Nanobody design against a helix-hairpin-helix protein

The site on this helix-hairpin-helix domain-containing protein from Gammaproteobacteria posed a mixed chemical problem. Histidines, acidic side chains, an arginine and a leucine lay close together on helices and a connecting loop, so a binder had to satisfy polar groups while covering nonpolar surface. All structures and binding outcomes here came from computation, and none was measured.

Target: MEWFTRMLFTALLLVSTNLLAGPVDINSADAAALATALNGVGEAKAKAIVAHRNQHGAFRSVDELALVKGIGQRLVDINRDAIRIGDPAAVENSR

Starting nanobody: QVQLQESGGGLVQAGGSLRLSCAASGNIGSLPIMGWYRQAPGKEREFVAAILRPGNEIYADSVKGRFTISRDNAKNTVYLQMNSLKPEDTAVYYCASDIVGYWGQGTQVTVSS

A model of the two together, with the target as the first chain:
């Protein structure tokens, strides 16, 4: 009885953590990971993020995501806690 | 290679204005993303503003309505007009671009109360 309650609670938390999942690194995550982690970002927008960083280099801040085609500042703001920036100095130097 | 040179910093009283410049030289290519970051003592470098093209500018929430980013493509120069300056705007301001993989020396802005 208690094991089912714990499993059910854990499963519910895992479903809910899709909205509260740890931050995704927008400088290294592939399109599938970006689409999964970011609210309002589907396959097309996720591919646009990857295309942007391939063209313009690593994002230096979460705010720069708003320059990606199809992604406005409002979409960035709702995902701000779900986004992480990998070391931009190392990525910038290695491009 | 492309070099970025920041200028225009200085000491200014709270409520005052200052205009920063970032001149790009070298093989610039097509319209690059240009922007500004700042770092206060003991804090992480933070985003201030960026411009891809006229009409496509983004700002940090803390500077919206007070700062304006613009560019002069004939001079390969981007500007940051800073109005209604506050002591919390005190920092070293760095120019950044997608065509440059390093941070420059920056320009110091000090806002006295």
């Amino acid at each position: 009885m208690e094991w089912f309650t714990r499993m059910l609670f854990t499963a519910l938390l895992l479903v809910s953590t899709n909205l509260l999942a740890g931050p995704v690194d927008i400088n290294s995550a592939d399109a599938a990971a970006l689409a999964t982690a970011l609210n309002g970002v589907g396959e097309a927008k996720a591919k646009a993020i990857v295309a942007h960083r391939n063209q313009h280099g690593a994002f230096r801040s979460v705010d720069e995501l708003a320059l990606v085609k199809g992604i406005g500042q409002r979409l960035v703001d709702i995902n701000r806690d779900a986004i992480r920036i990998g070391d931009p100095a190392a990525v910038e130097n290695s491009r | 290679q492309v070099q970025l040179q920041e200028s225009g910093g200085g000491l200014v009283q709270a409520g005052g204005s200052l205009r920063l410049s970032c001149a790009a030289s070298g093989n610039i290519g097509s319209l690059p993303i240009m922007g500004w970051y700042r770092q206060a003592p003991g804090k992480e470098r933070e985003f201030v503003a960026a411009i891809l093209r006229p009409g496509n500018e983004i700002y940090a929430d803390s500077v919206k309505g007070r700062f304006t980013i613009s560019r002069d493509n004939a001079k390969n120069t981007v500007y940051l007009q800073m109005n209604s300056l506050k002591p919390e705007d005190t920092a070293v301001y760095y120019c950044a671009s997608d065509i440059v993989g390093y941070w420059g020396q920056g320009t110091q802005v000090t806002v006295s109360s």

Numbering is sequential along each chain rather than by an antibody scheme. Initially, binder I33 in CDR1 rested against target H56 and L67, CDR2 covered target A66 and L67, and the CDR3 backbone hydrogen-bonded to target R60. Framework Y37 hydrogen-bonded to target S61 and E64. A script chose the binder mutations, and each trial was built on and compared with the reference, the best design so far.

Trial 1, Y102E in CDR3, was predicted to be damaging. The tyrosine had no persistent contact with the target, and the variant could not be docked reliably, so contacts did not explain the loss.

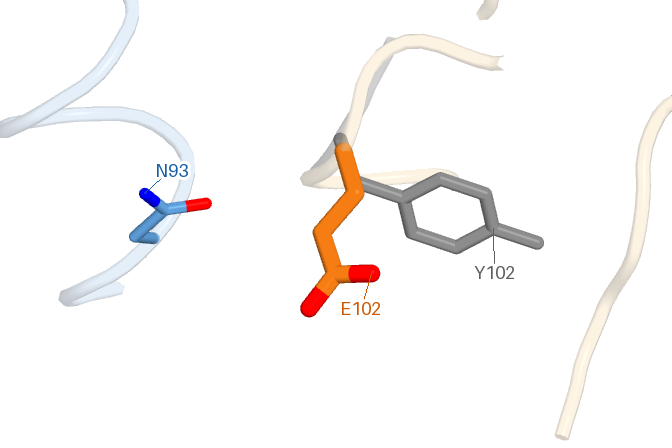
Y102E overlaid on the reference near target N93, with the old side chain gray, the new one orange and target residues blue. In every panel, a dashed line is a polar contact in that particular model; only those that persist from model to model count as bonds in the text.

In trial 2, N56M in CDR2 made binding less likely, by the model. The asparagine had only grazed target L67. Methionine might seem a natural partner for leucine, but no dependable binding mode emerged.

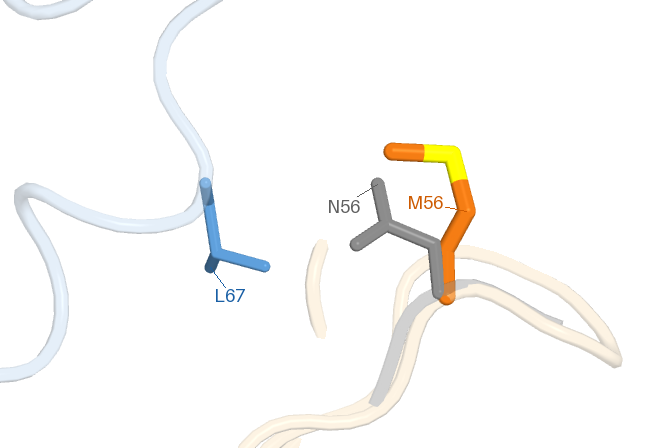
N56M overlaid on the reference beside target L67.

Trial 3 combined I58L in CDR2 with D98E in CDR3 and was predicted to destabilize the complex. Binder I58 had lain against target A66 and L67, while binder D98 hydrogen-bonded to target H56. Both mutations preserved chemistry but altered shape or reach. The variant's placement was uncertain, and neither could be blamed individually.

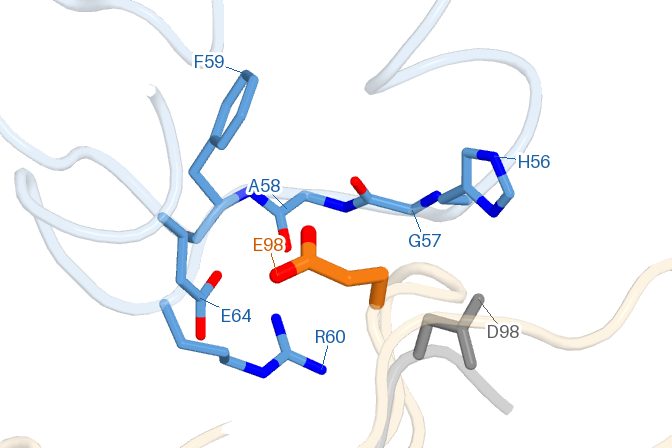
D98E with target H56, the G57 to R60 loop and E64.

Y59F in CDR2 and S97W in CDR3, paired in trial 4, were predicted to be damaging. Binder Y59 had just brushed target Q73, and binder S97 bonded to target R60 through its backbone. Tryptophan may have crowded that bond, though no reliable complex was available to check.

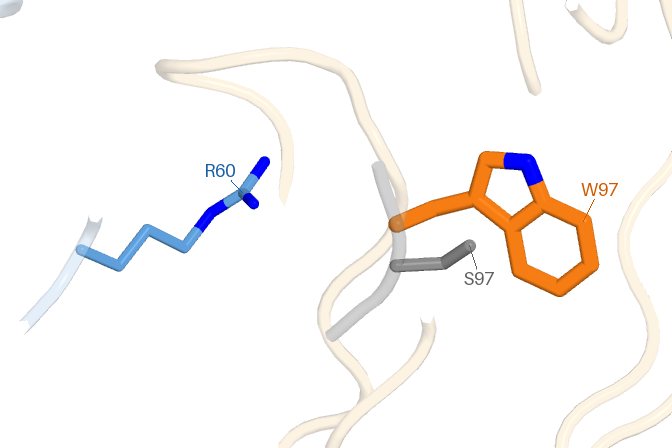
S97W beside target R60.

Trial 5 tried Y59I and S97G, and the model again judged binding less likely and could not settle on an arrangement. Glycine could in principle retain the backbone bond to target R60, but might loosen the loop. Bulk alone could not explain both trials, and both had also removed binder Y59.

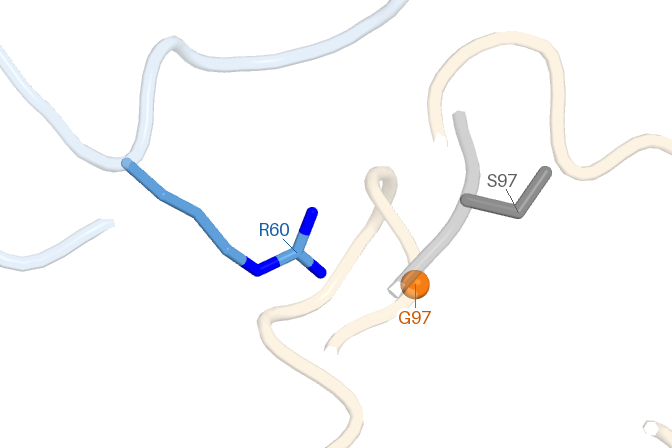
S97G beside target R60.

Trial 6 introduced I33R in CDR1 and I99L in CDR3, which were predicted to stabilize the complex greatly. Like the isoleucine, binder R33 lay against target H56 and L67. It also formed a salt bridge with target E64 and hydrogen bonds to target H52 and the backbone of H56, G57 and A58, despite the nearby positive charge of target R60. Binder N56 gained a bond to the target L67 backbone. Neither residue at binder position 99 made lasting contact, so arginine, with its nonpolar stem and hydrogen-donating tip, was the likelier cause, although it was not tested alone. Both mutations entered the reference.

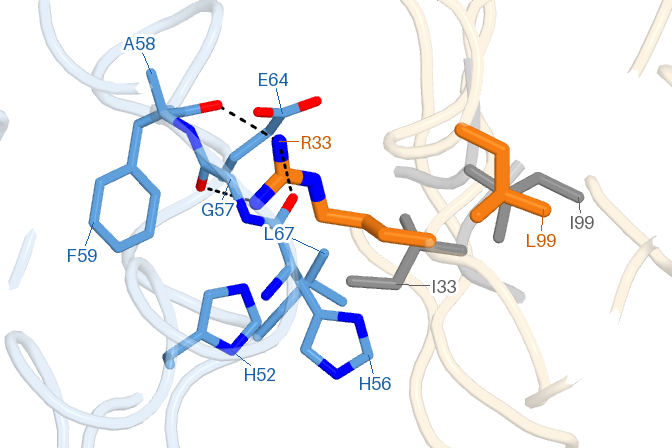
I33R and I99L with target H52, H56, A58, E64 and L67.

L52T in CDR2, trial 7, was predicted to be severely damaging. The leucine had packed against target H52 and H56, and the variant had no trustworthy docking. A shorter, more polar threonine probably could not cover those histidine rings.

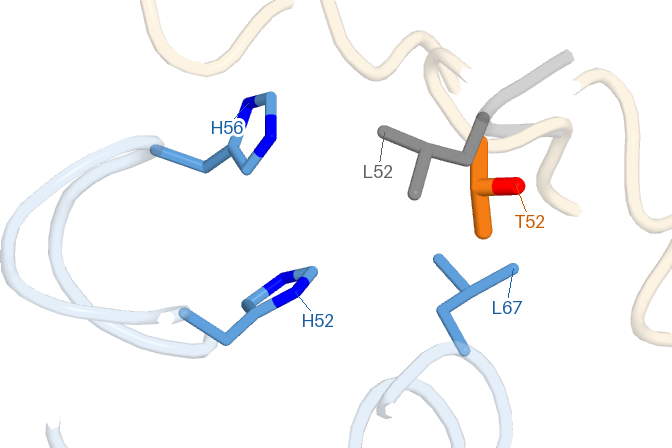
L52T overlaid on the reference with target H52, H56 and L67.

With E57T in CDR2, trial 8 was less likely to bind, by the model. The glutamate had held no stable contact, and threonine only skimmed target L67. Elsewhere, binder D98 lost its hydrogen bond to target H56, suggesting an indirect effect.

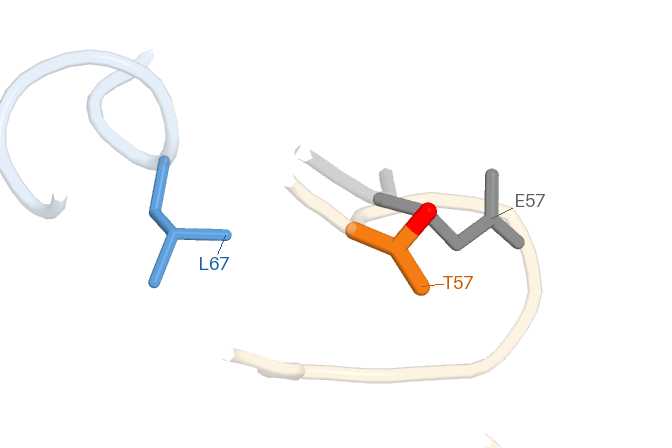
E57T near target L67.

Trial 9 placed A50R and N56Y in CDR2, and was predicted to destabilize the complex sharply. Binder A50 had lightly touched target E64 and L67, and binder N56 had bonded to the L67 backbone. Arginine might have lacked room, or tyrosine might have broken that bond, but the model gave no firm structure to distinguish these possibilities.

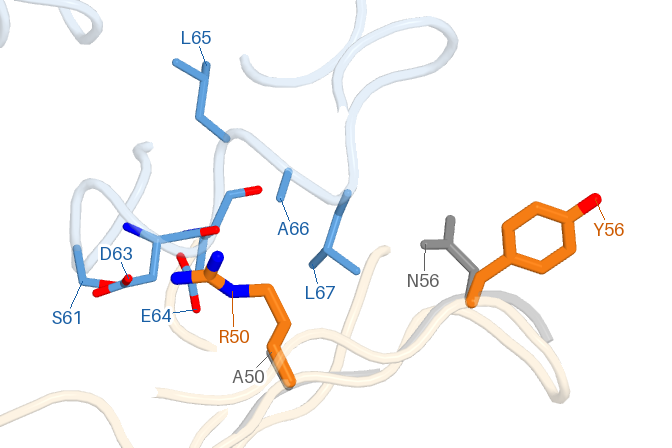
A50R and N56Y overlaid on the reference along target S61 to L67.

In trial 10, D98G was predicted to be advantageous. The aspartate's packing and hydrogen bond with target H56 gave way to a backbone-to-backbone bond with target A58. Binder L99 now reached target H56, and binder R33 met target F59. Binder N56 lost its bond to target L67, while an unfavorable proximity between binder D61 and target D77 disappeared. Removing the side chain plausibly let CDR3 settle closer to the target loop. This design became the reference.

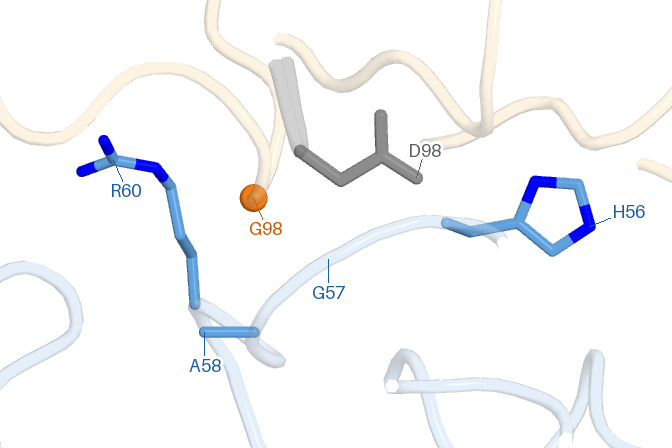
D98G with target H56, G57, A58 and R60, the old binder overlaid on the new complex.

R33E, in trial 11, made binding far less likely, by the model, and left no credible docked structure. Glutamate would put a negative charge beside target E64 and could not replace arginine's hydrogen donation to the target backbone, which probably explained the loss.

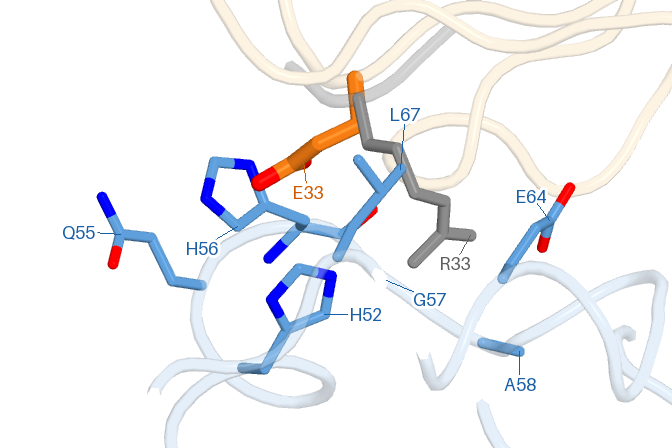
R33E overlaid on the reference with target H52, H56, A58 and E64.

Trial 12, G98A, was predicted to be highly damaging. The backbone bond to target A58 vanished, and alanine made only glancing contact with target H56, G57 and R60. Binder L99 lost its packing against target H56, as did binder W103 against target R60. Since aspartate had also fared worse than glycine, the close fit seemed to require either no side chain or a backbone conformation accessible to glycine.

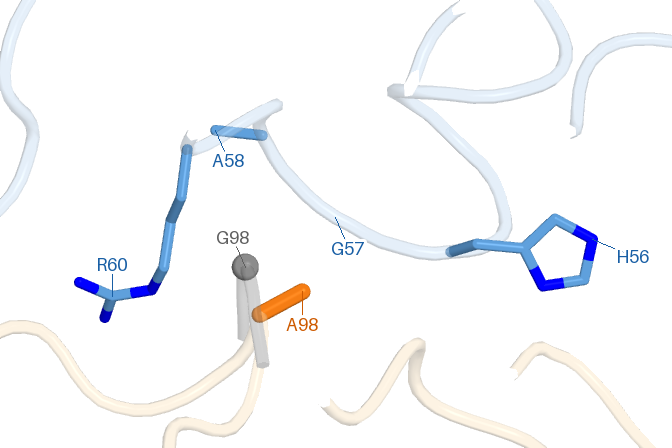
G98A with target H56, G57, A58 and R60.

Together, I58V and L99F in trial 13 were predicted to stabilize the complex. Binder position 58 exchanged contacts with target E64 and A66 for D63, keeping L67. Binder F99 retained the leucine's contacts with target H56 and G57 and extended to Q55, perhaps because a flat ring covered more of the helix end. Binder A50 now pressed against target E64, while binder R33 left target F59. The mutations were not separated, and both passed into the reference.

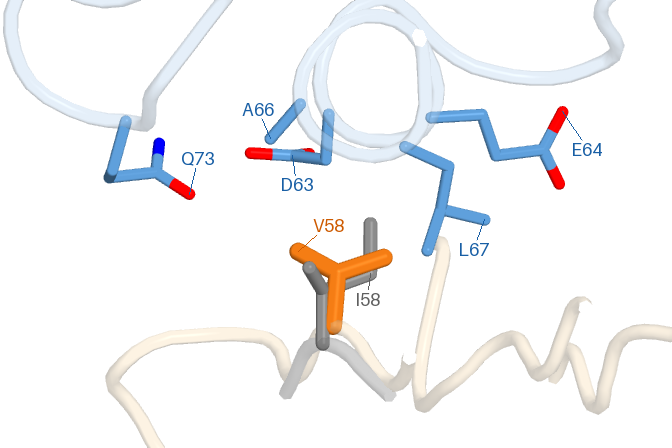
I58V with target D63, E64, A66 and L67.

Trial 14, V58A with G101N in CDR3, lowered the modelled likelihood of binding. Binder A58 kept contact with target L67 but lost D63, and binder position 101 remained at the fringe of target R60. Binder P32 gained contact with target H56. Thinner packing or the loss of a flexible glycine could have been responsible.

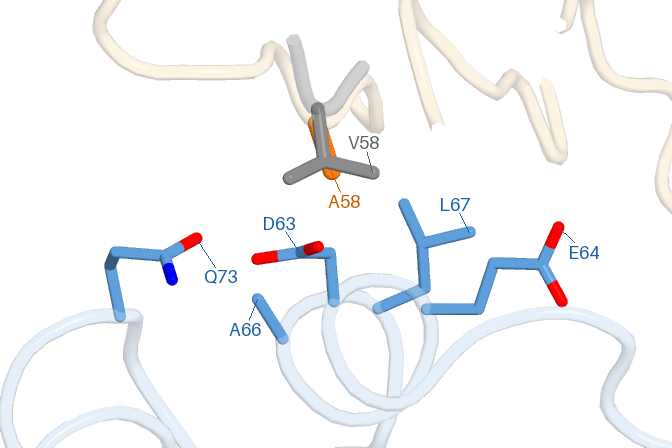
V58A with target D63, A66 and L67.

A96Y and Y102A, both in CDR3, were predicted to be damaging in trial 15. Binder Y96 kept the alanine's contact with target R60 and added packing and a hydrogen bond with target E64, while binder position 102 lost its faint contact with R60. Binder L31 gained contacts with target H56, but binder Y37 lost its bond to target E64 and binder F47 its packing there. The new tyrosine may simply have displaced established partners, although its effect was not isolated.

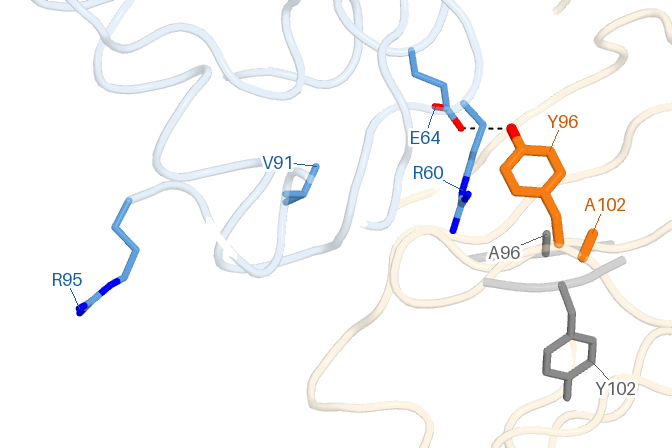
A96Y and Y102A with target R60, E64, V91 and R95.

In trial 16, R33Y was predicted to destabilize the complex strongly. Tyrosine still packed against target H56, E64 and L67, and hydrogen-bonded to E64 and the A58 backbone. However, the salt bridge and the bonds to target H52 and H56 were gone. Binder N56 regained its bond to target L67, while binder A50 lost contact with target E64. Alongside isoleucine and glutamate, this suggested that the position needed positive charge and several hydrogen donors.

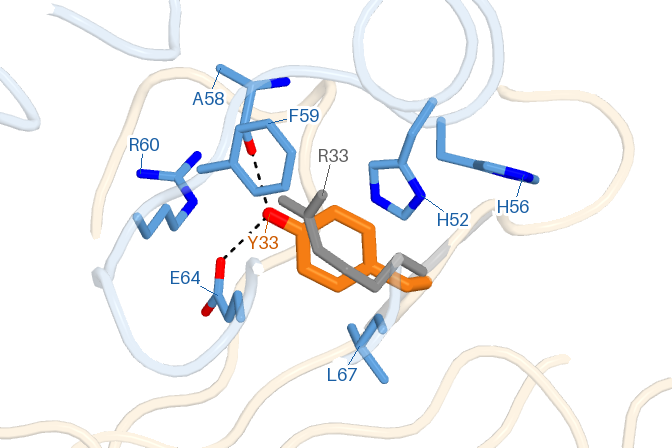
R33Y with target H52, H56, A58, E64 and L67.

The best design overall came from trial 13 and carried I33R, I58V, D98G and I99F relative to the start. It had a confidently modelled interface and was predicted to be far more likely to bind than the starting nanobody.

Final nanobody: QVQLQESGGGLVQAGGSLRLSCAASGNIGSLPRMGWYRQAPGKEREFVAAILRPGNEVYADSVKGRFTISRDNAKNTVYLQMNSLKPEDTAVYYCASGFVGYWGQGTQVTVSS

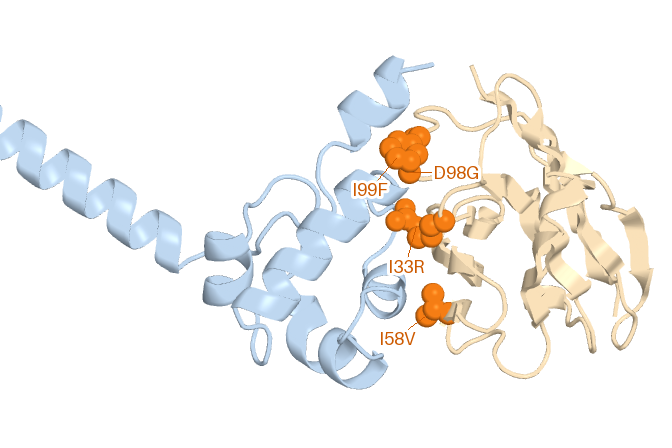
The final complex, with the target pale blue, the binder pale orange and side chains that differ from the start as orange spheres.

For this target, the predictions favored arginine at binder position 33, linking target E64, H52 and the loop backbone, and glycine at binder position 98, allowing a backbone bond to target A58. They favored nonpolar cover around these polar contacts: binder L52 over the target histidines and, on joint evidence only, binder F99 at target Q55 to G57 and binder V58 at target D63 and L67. The favored design also kept the backbones of binder S97 and V100 bonded to target R60, with binder Y37, F47 and W103 covering the R60 to E64 stretch. The predictions disfavored acidic or aromatic replacements for binder R33, even a methyl group at binder position 98, and a short polar residue at binder position 52. Added bulk at binder positions 50, 96 and 97 also fared poorly, though only in paired mutations, and even peripheral binder residues such as E57 and Y102 could not be assumed free to change.